Mutating a minibinder against a Rotaria socialis SCP domain protein

The target is an SCP domain-containing protein from Rotaria socialis: MRWYLITLFALFDSLLLQTGLAYNIGSRSKRDGTDSSGENLKTFQQQALVSHNSYRAKHCAPALVLDDGISQSAQTYAEKLATIGHLVHSNSAGLGENLYSMSSSEALKTLSGSQPVTAWYNEVQDYNFGSPGFSSETGHFTQVVWKGTTKFGIGLAFSSDQRTAYVVAQYSPPGNYLNQFARNIASTGC

The starting minibinder is: MTPTEKLMEEFERKHDRFVKLYEEAEANGEEPDDELNQAFLDMWYVYEDYESLQNGGRSPRAVASQ

Predicted starting complex, target first:
């Protein structure tokens, strides 16, 4: 059996490219993500669920369920990212994970739950349905529409200066399992 | 060590573990099991962390600014 992994080294050889030192990350010493946002967080989570399930329906994937336990895990980690000040994966065993950040020159008050999901889904433009498999360019899209995933949770937190939003989505069972792309990723037209 | 150098060391460890499991499965004619798949995801996530650090802590595909 030939796995598409033979090209993995070529993908990872492109580790150099960006010169970007981020200068737009400011900080102020205020905790957030827990205040007046209870209703905003629930609205964000529901919007993310609806957005996932809209894209999943296009790809013949069953609807996800929003799981409160996974959402608590994701929210705790999003608050940690807001303190760290950059994206880093949680290494939560048994969960798939998509991360998203958005920076603004103006303080952010809210974020639509569809916004990170659309950003992840838009990798569909680069996915080759004629040769299903993993690509570093499409791993967020394939997680969004992974048929075998049944539950997810999502969290949202803001940096102390409120200029950067951090989003953590966690999925159970995980997607992006090798040799499972063909049965988990359908093209559109359902 | 710099944060970048730490991530490269972690990537090398994850990569070596993945390659070991991959070569064992190939030698035995086996499909990827959960352990091999978890090793793959662990390696992929460290790669994403490295890419994010190079882009100022943002995902290459999910960055937005005003």
């Amino acid at each position: 059996m030939r796995w598409y992994l033979i090209t993995l080294f070529a993908l990872f050889d492109s580790l150099l490219l960006q010169t970007g030192l981020a200068y737009n990350i400011g900080s102020r010493s205020k905790r957030d993500g827990t205040d007046s946002s209870g209703e905003n967080l629930k609205t964000f989570q529901q919007q993310a669920l609806v957005s996932h399930n809209s894209y999943r329906a296009k790809h013949c994937a069953p609807a996800l369920v929003l799981d409160d336990g996974i959402s608590q895990s994701a929210q705790t980690y999003a608050e940690k990212l807001a303190t760290i000040g950059h994206l880093v994966h949680s290494n939560s065993a048994g969960l798939g994970e998509n991360l998203y950040s958005m920076s603004s020159s103006e303080a952010l008050k809210t974020l639509s739950g569809s916004q990170p999901v659309t950003a992840w889904y838009n990798e569909v433009q680069d996915y080759n349905f004629g040769s299903p498999g993993f690509s570093s360019e499409t791993g967020h899209f394939t997680q969004v529409v992974w048929k075998g995933t049944t539950k997810f949770g999502i969290g949202l937190a803001f940096s102390s200066d409120q200029r950067t939003a951090y989003v953590v989505a966690q999925y159970s069972p995980p997607g992006n399992y090798l040799n499972q792309f063909a049965r988990n990723i359908a093209s559109t037209g359902c | 060590m710099t944060p970048t150098e730490k991530l490269m060391e972690e990537f090398e460890r994850k990569h070596d573990r993945f390659v070991k499991l991959y070569e064992e499965a190939e030698a035995n004619g086996e499909e990827p099991d959960d352990e091999l798949n978890q090793a793959f995801l662990d390696m992929w996530y460290v790669y994403e962390d490295y890419e994010s650090l190079q882009n100022g802590g943002r995902s290459p595909r999910a960055v937005a600014s005003q």

All structures and binding changes here are computed predictions, not measurements.

1. Problem: What does tryptophan in place of Phe18, in the binder's first helix, do? Solution: It is predicted to weaken binding. Phenylalanine packs against the target's Leu8 and Leu178, whereas tryptophan only grazes Leu16 and Leu178 in a shifted pose. The larger ring probably fits less well between these leucines, so the parent sequence stays.

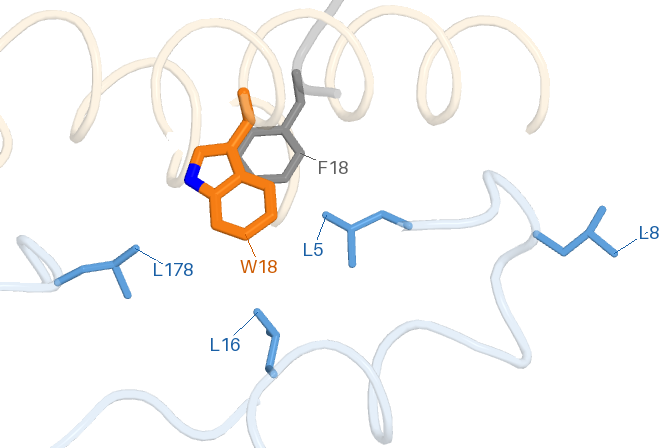
Tryptophan in place of Phe18 near target Leu8, Leu16 and Leu178, with the old side chain gray, the new one orange and target residues blue. Throughout, dashed lines are the polar contacts of just the one model drawn; the discussion ignores those that don't recur across predictions.

2. Problem: How do isoleucine in place of Ala25 and glutamine in place of Arg61 fare? Solution: The variant scores level with the parent sequence and is set aside. First-helix position 25 has no steady contact either way. In the binder's tail, Arg61 forms salt bridges with the target's Glu123 and Glu137, while neutral glutamine hydrogen-bonds to Glu123. The pose moves, and new packing, including binder Phe11 against target Leu16, may offset the lost charge pairing.

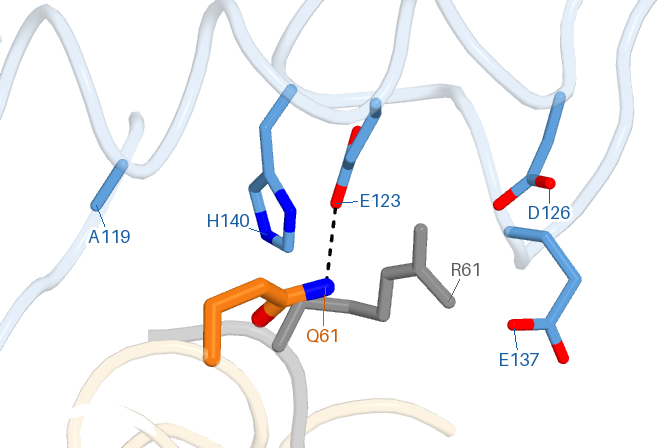
Glutamine in place of Arg61, with target Glu123 and Glu137.

3. Problem: What about tyrosine in place of Arg61? Solution: This mutation is predicted to stabilize the complex and is carried forward. The pose shifts, and the ring leaves the target's glutamates to lie against its Leu87 and Leu99. Covering these nonpolar side chains may be worth more than salt bridges, which compete with water.

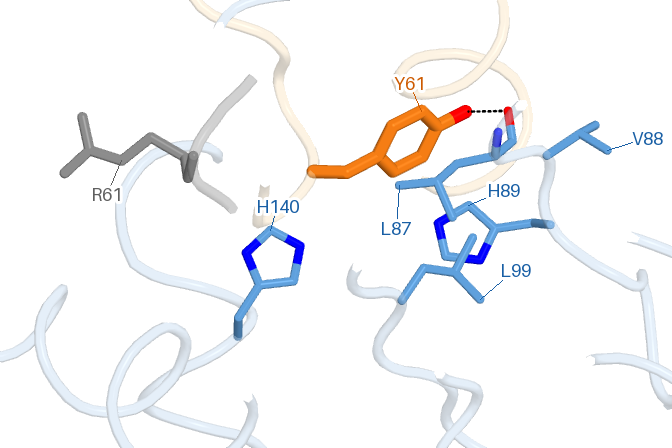
Tyrosine in place of Arg61 near target Leu87 and Leu99, with the old binder overlaid on the new pose.

4. Problem: Does glycine in place of Ala64, further along the tail, matter? Solution: Predicted affinity is essentially unchanged, and the parent sequence stands. Alanine packs on the target's Met102 and makes a backbone hydrogen bond with Ser103. Glycine loses the packing but bonds to the backbones of both Ser101 and Ser103, while binder Ala62 meets target Ala119 in the adjusted pose. The trade appears even.

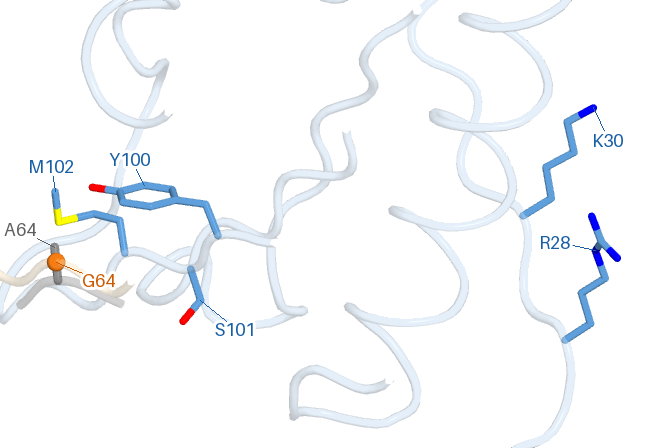
Glycine in place of Ala64, beside target Ser101 and Met102.

5. Problem: What follows from arginine in place of Glu12, leucine in place of Glu26, lysine in place of Phe40 and lysine in place of Asn55? Solution: The variant is expected to reduce affinity sharply and is dropped. In the binder's second helix, Phe40 packs among the target's Leu8, Phe134 and Leu178. Lysine loses Leu8 and brings charge to a greasy patch, a plausible cost. However, the pose also moves, position 12 leaves target Leu16 and position 26 loses its faint touch on target Arg2, so blame cannot be assigned. Position 55 stays out of contact.

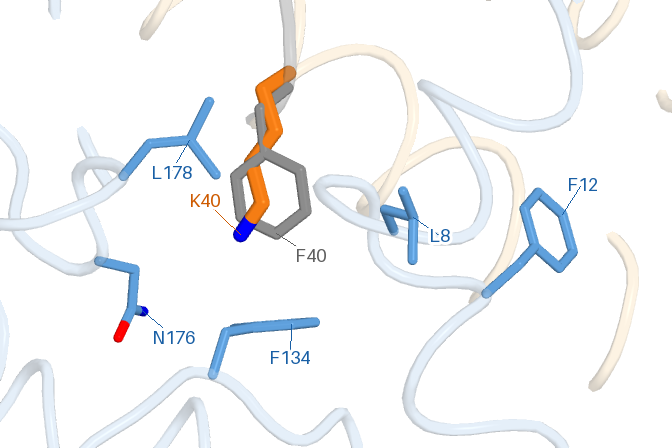
Lysine in place of Phe40, with target Leu8, Phe134 and Leu178.

6. Problem: What is the effect of isoleucine in place of Val19, in the first helix? Solution: The predicted effect is neutral, so valine stays. Both branched, nonpolar side chains rest on the target's Phe9. Binder His15 now touches that ring too, without evident benefit.

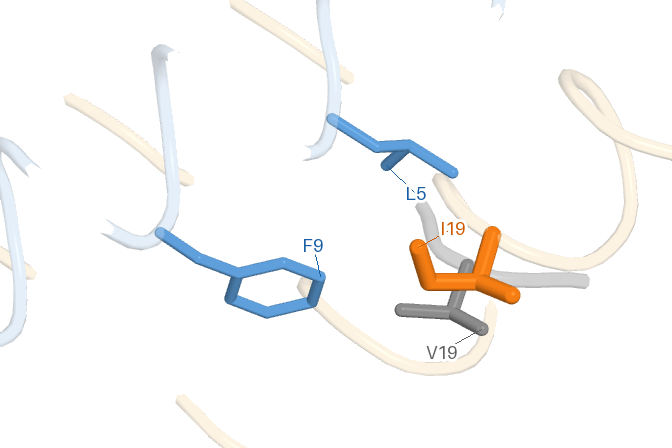
Isoleucine in place of Val19, beside target Leu5 and Phe9.

7. Problem: How does leucine in place of Glu51 combine with glycine in place of Ala64? Solution: The pair scores below the parent sequence and is not kept. Glycine repeats its exchanges from variant 4, where it was neutral alone, which points to Leu51 or the combination. Neither residue at second-helix position 51 steadily touches the target, so the contacts leave the decline unexplained.

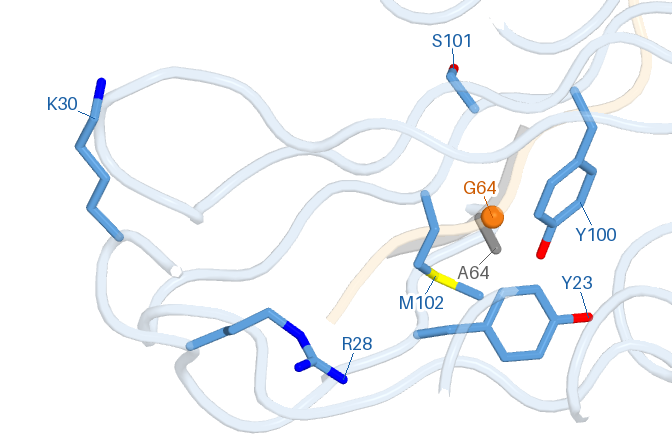
Glycine in place of Ala64, near target Tyr100, Ser101 and Met102.

8. Problem: What happens with aspartate in place of Glu10, phenylalanine in place of Glu48, tryptophan in place of Tyr50 and arginine in place of Gln66? Solution: They are predicted to destabilize the complex greatly and are discarded. Glu48, in the second helix, hydrogen-bonds to the target's His89 and His140. Phenylalanine packs on Phe134, Ser136 and His140 but cannot replace those bonds, which may be costly. Trp50 keeps target Leu15 and adds Ser14, while position 66 loses its bond to target Ser104 and position 10 its slight contact with Asn91. The pose shifts too, and no single cause is isolated.

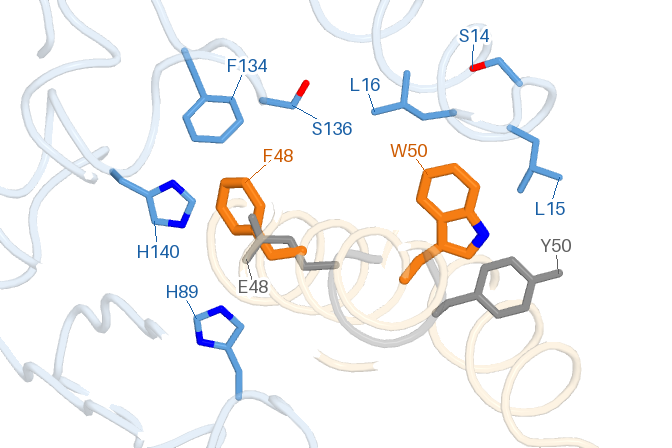
Phenylalanine in place of Glu48 and tryptophan in place of Tyr50, with target Leu15, His89, Phe134 and His140.

9. Problem: How does the binder respond to methionine in place of Glu10, leucine in place of Phe40 and leucine in place of Met43? Solution: This variant scores far below the parent sequence, which remains. In a shifted pose, Leu40 keeps the target's Phe134 and Leu178 but loses Leu8, as lysine did. Leu43 gives up methionine's packing on target Phe12, and Met10 no longer brushes Asn91. Nonpolar character alone may not suffice along the second helix, where reach and shape probably matter too.

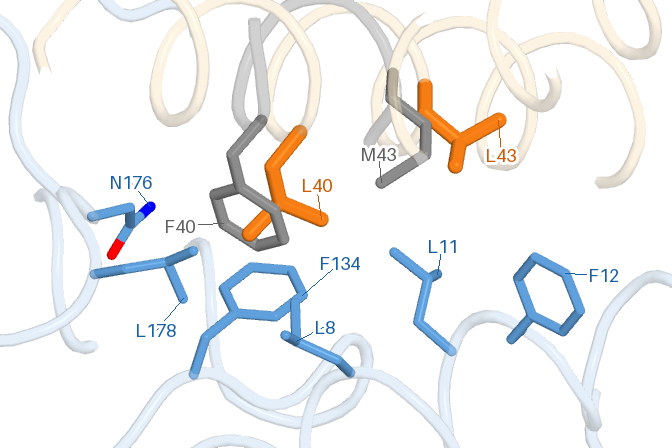
Leucines in place of Phe40 and Met43, with target Leu8, Phe12, Phe134 and Leu178.

10. Problem: What comes of arginine in place of His15, arginine in place of Ala27, alanine in place of Val46 and glycine in place of Ala64? Solution: The set is expected to enhance affinity and joins the parent sequence. Arg15, in the first helix, keeps histidine's packing on the target's Leu16 but loses its hydrogen bond to Asp13. Gly64 pairs with target Ser101's backbone instead of contacting Met102 and Ser103, and positions 27 and 46 make no steady contact. The shifted pose lets binder Lys14 hydrogen-bond to target Asn91, which may help, though no mutation can be credited individually.

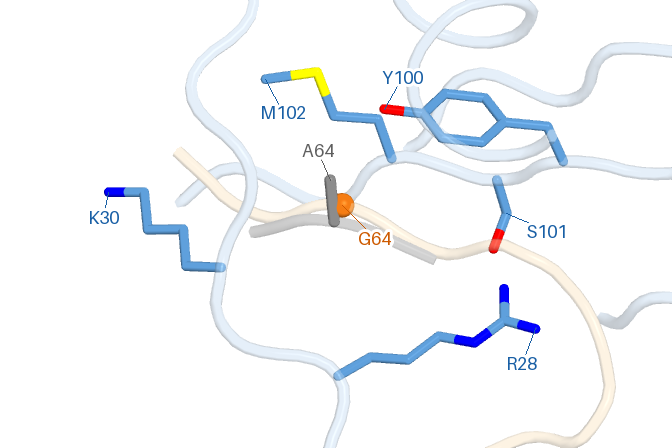
Glycine in place of Ala64, next to target Ser101 and Met102.

11. Problem: What does leucine in place of Tyr47, in the second helix, change? Solution: The variant scores about the same and is not adopted. Tyrosine packs on the target's Phe12 and Leu15, while the smaller leucine holds neither in the altered pose. That packing appears dispensable here.

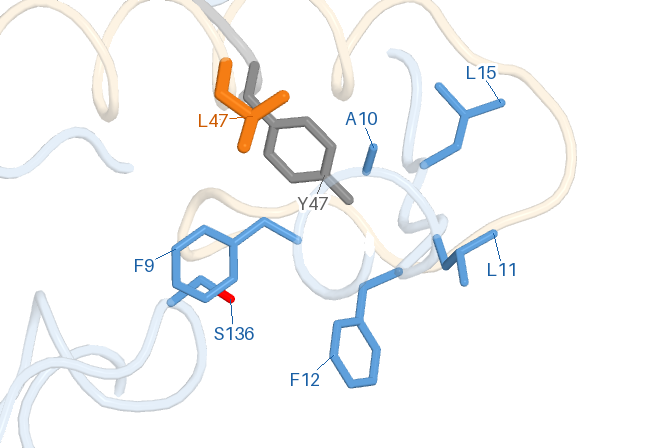
Leucine in place of Tyr47, near target Phe12 and Leu15.

12. Problem: What results from leucine in place of Glu51, lysine in place of Arg58 and asparagine in place of Val63? Solution: The predicted effect is positive, and all are carried forward. Val63 only skims the target's Tyr100 and Ser101, whereas asparagine's amide hydrogen-bonds to its Ala119 backbone. Positions 51 and 58 lack steady contacts before and after. As the pose moves, binder Tyr61 bonds to target Ser136's backbone, binder Ser65 packs on His140, and binder Gln66's backbone bonds to His89. A better-seated tail may explain the joint gain.

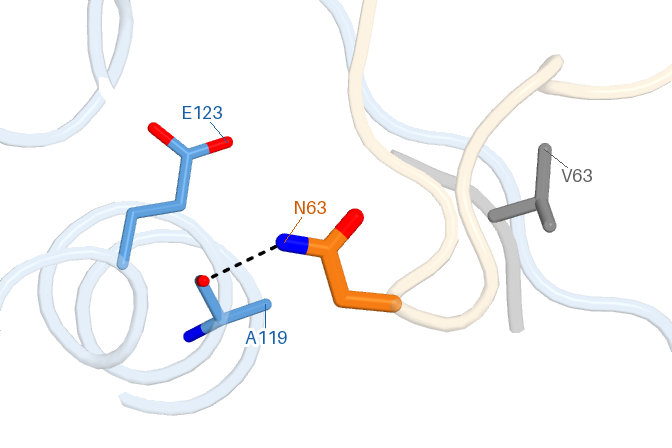
Asparagine in place of Val63 near target Ala119 and Glu123, with the old binder overlaid on the new pose.

13. Problem: How do arginine in place of Lys6, tyrosine in place of Trp44, serine in place of Asp49 and alanine in place of Gly64 perform? Solution: Together they are predicted to weaken binding and are left behind. Trp44, in the second helix, spans the target's Phe12, Phe134, Gly139 and His140, but the smaller tyrosine retains only Phe134. Ser49 preserves aspartate's contact with target Val88 and bond to the His89 backbone, yet loses packing on His89. Ala64 loses the backbone bond to target Ser101, and position 6 remains out of contact. Binder Tyr61 and Asn63 also lose their hydrogen bonds in the new pose, so the cost may be shared.

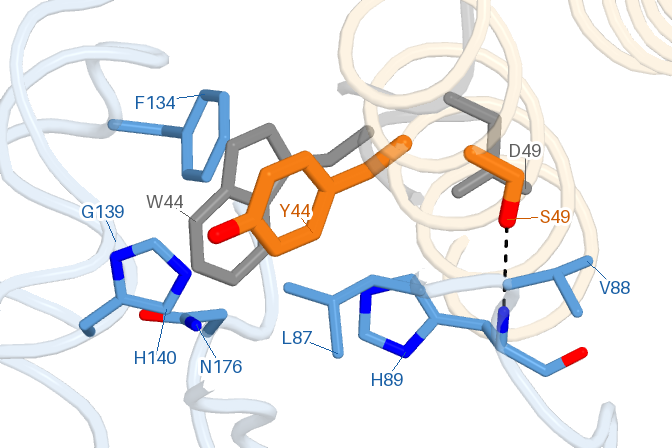
Tyrosine in place of Trp44 and serine in place of Asp49, with target Val88, His89, Phe134 and His140.

14. Problem: What about aspartate in place of Glu10 and aspartate in place of Asn63? Solution: Expected affinity holds steady, and the parent sequence is retained. Position 10 has no steady contact either way. In a shifted pose, Asp63 packs on the target's Ala119 instead of hydrogen-bonding to it, and sits near the like-charged Glu123. The contacts do not explain why this goes unpenalized.

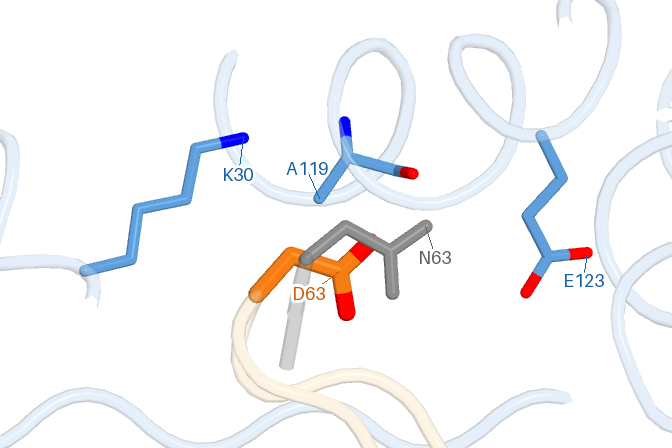
Aspartate in place of Asn63, with target Ala119 and Glu123.

15. Problem: How does leucine in place of Tyr47 fare alongside glycine in place of Ala62? Solution: The pair is predicted to strengthen binding and is kept. Tyrosine packs on the target's Phe12, while leucine settles against Leu15. Position 62 has no steady contact, though glycine may loosen the tail. Binder Val19 and Tyr22 gain packing on target Tyr4 and Trp3, while binder Phe18 leaves target Leu8 and the bonds from binder Asn63 to Ala119 and Gln66 to His89 disappear. Leu47 alone was neutral in an earlier parent sequence, so the gain may depend on Gly62 or the changed background.

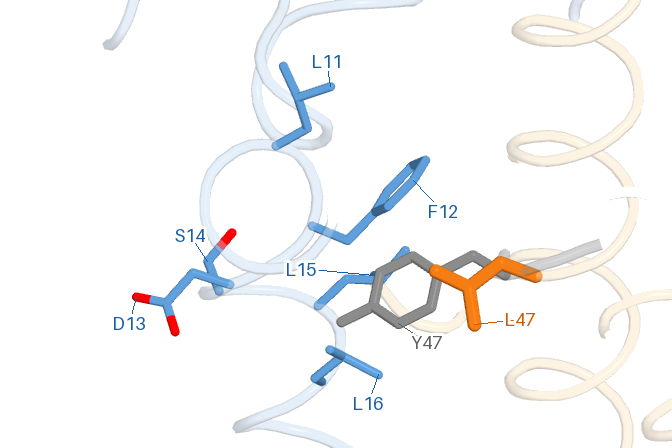
Leucine in place of Tyr47, beside target Phe12 and Leu15.

16. Problem: What do serine in place of Tyr22, methionine in place of Asn37 and lysine in place of Glu48 do? Solution: They are predicted to destabilize the complex severely and are not retained. No reliable pose emerges, so only the old contacts can guide us. Tyr22 packs on the target's Trp3, Asn37 packs on Tyr177 and hydrogen-bonds to Asn179 and the Leu178 backbone, and Glu48 bonds to His89 and His140. Removing a ring, replacing an amide and reversing a charge could each contribute.

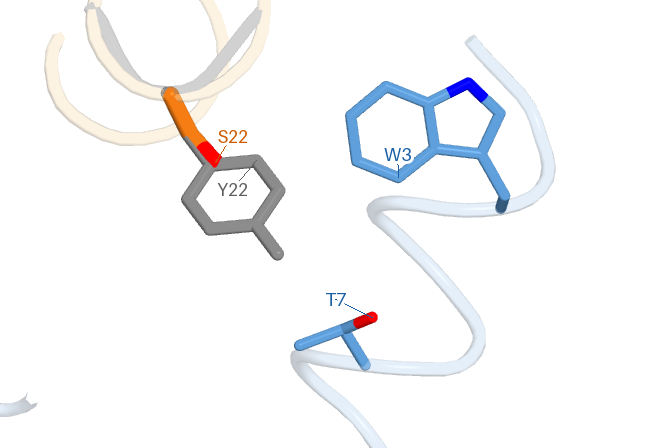
Serine in place of Tyr22 near target Trp3 and Thr7, with the variant overlaid on the earlier design's pose.

Variant 15 is the best overall, scoring far above the starting design with a confidently predicted interface: MTPTEKLMEEFERKRDRFVKLYEEAERNGEEPDDELNQAFLDMWYALEDYLSLQNGGKSPYGNGSQ

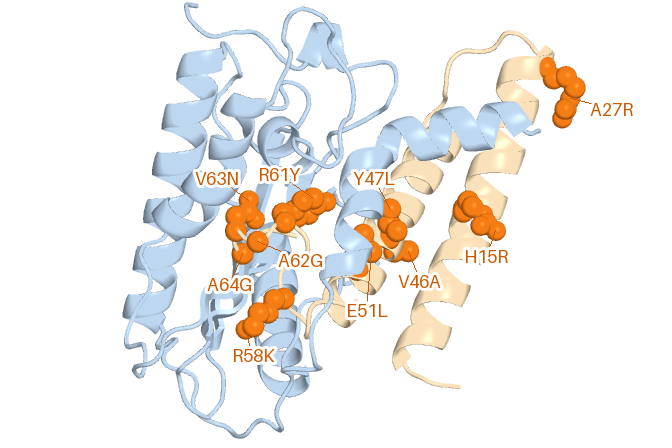
The final complex, with the target pale blue, the binder pale orange and side chains that differ from the start as orange spheres.

The predictions favor a second helix with large aromatics against the target's nonpolar surface: binder Phe40 on Leu11, Phe134 and Leu178, and binder Trp44 on Phe134, Gly139 and His140. Around them, they favor hydrogen-bonding side chains: binder Glu48 for the target's His89 and His140, Asp49 for its His89 backbone, and Asn37 for its Leu178 backbone and Asn179. Evidence for these positions comes from contacts and combined mutations, so their individual importance is uncertain.

Single mutations give clearer support for phenylalanine over tryptophan at binder position 18 and tyrosine over arginine at 61, where the ring finally rests on target Ser136 and His140. Binder Val19, Tyr22, Met43, Leu47 and Leu51 supply nonpolar packing along the target's N-terminal helical region, while the backbones of binder Gly57, Gly64 and Gln66 pair with target Leu87, Ser101 and Leu99. The predictions argue against enlarging Phe18 and, more tentatively, against shrinking or charging Phe40, shrinking Trp44, or making Glu48 nonpolar or positive.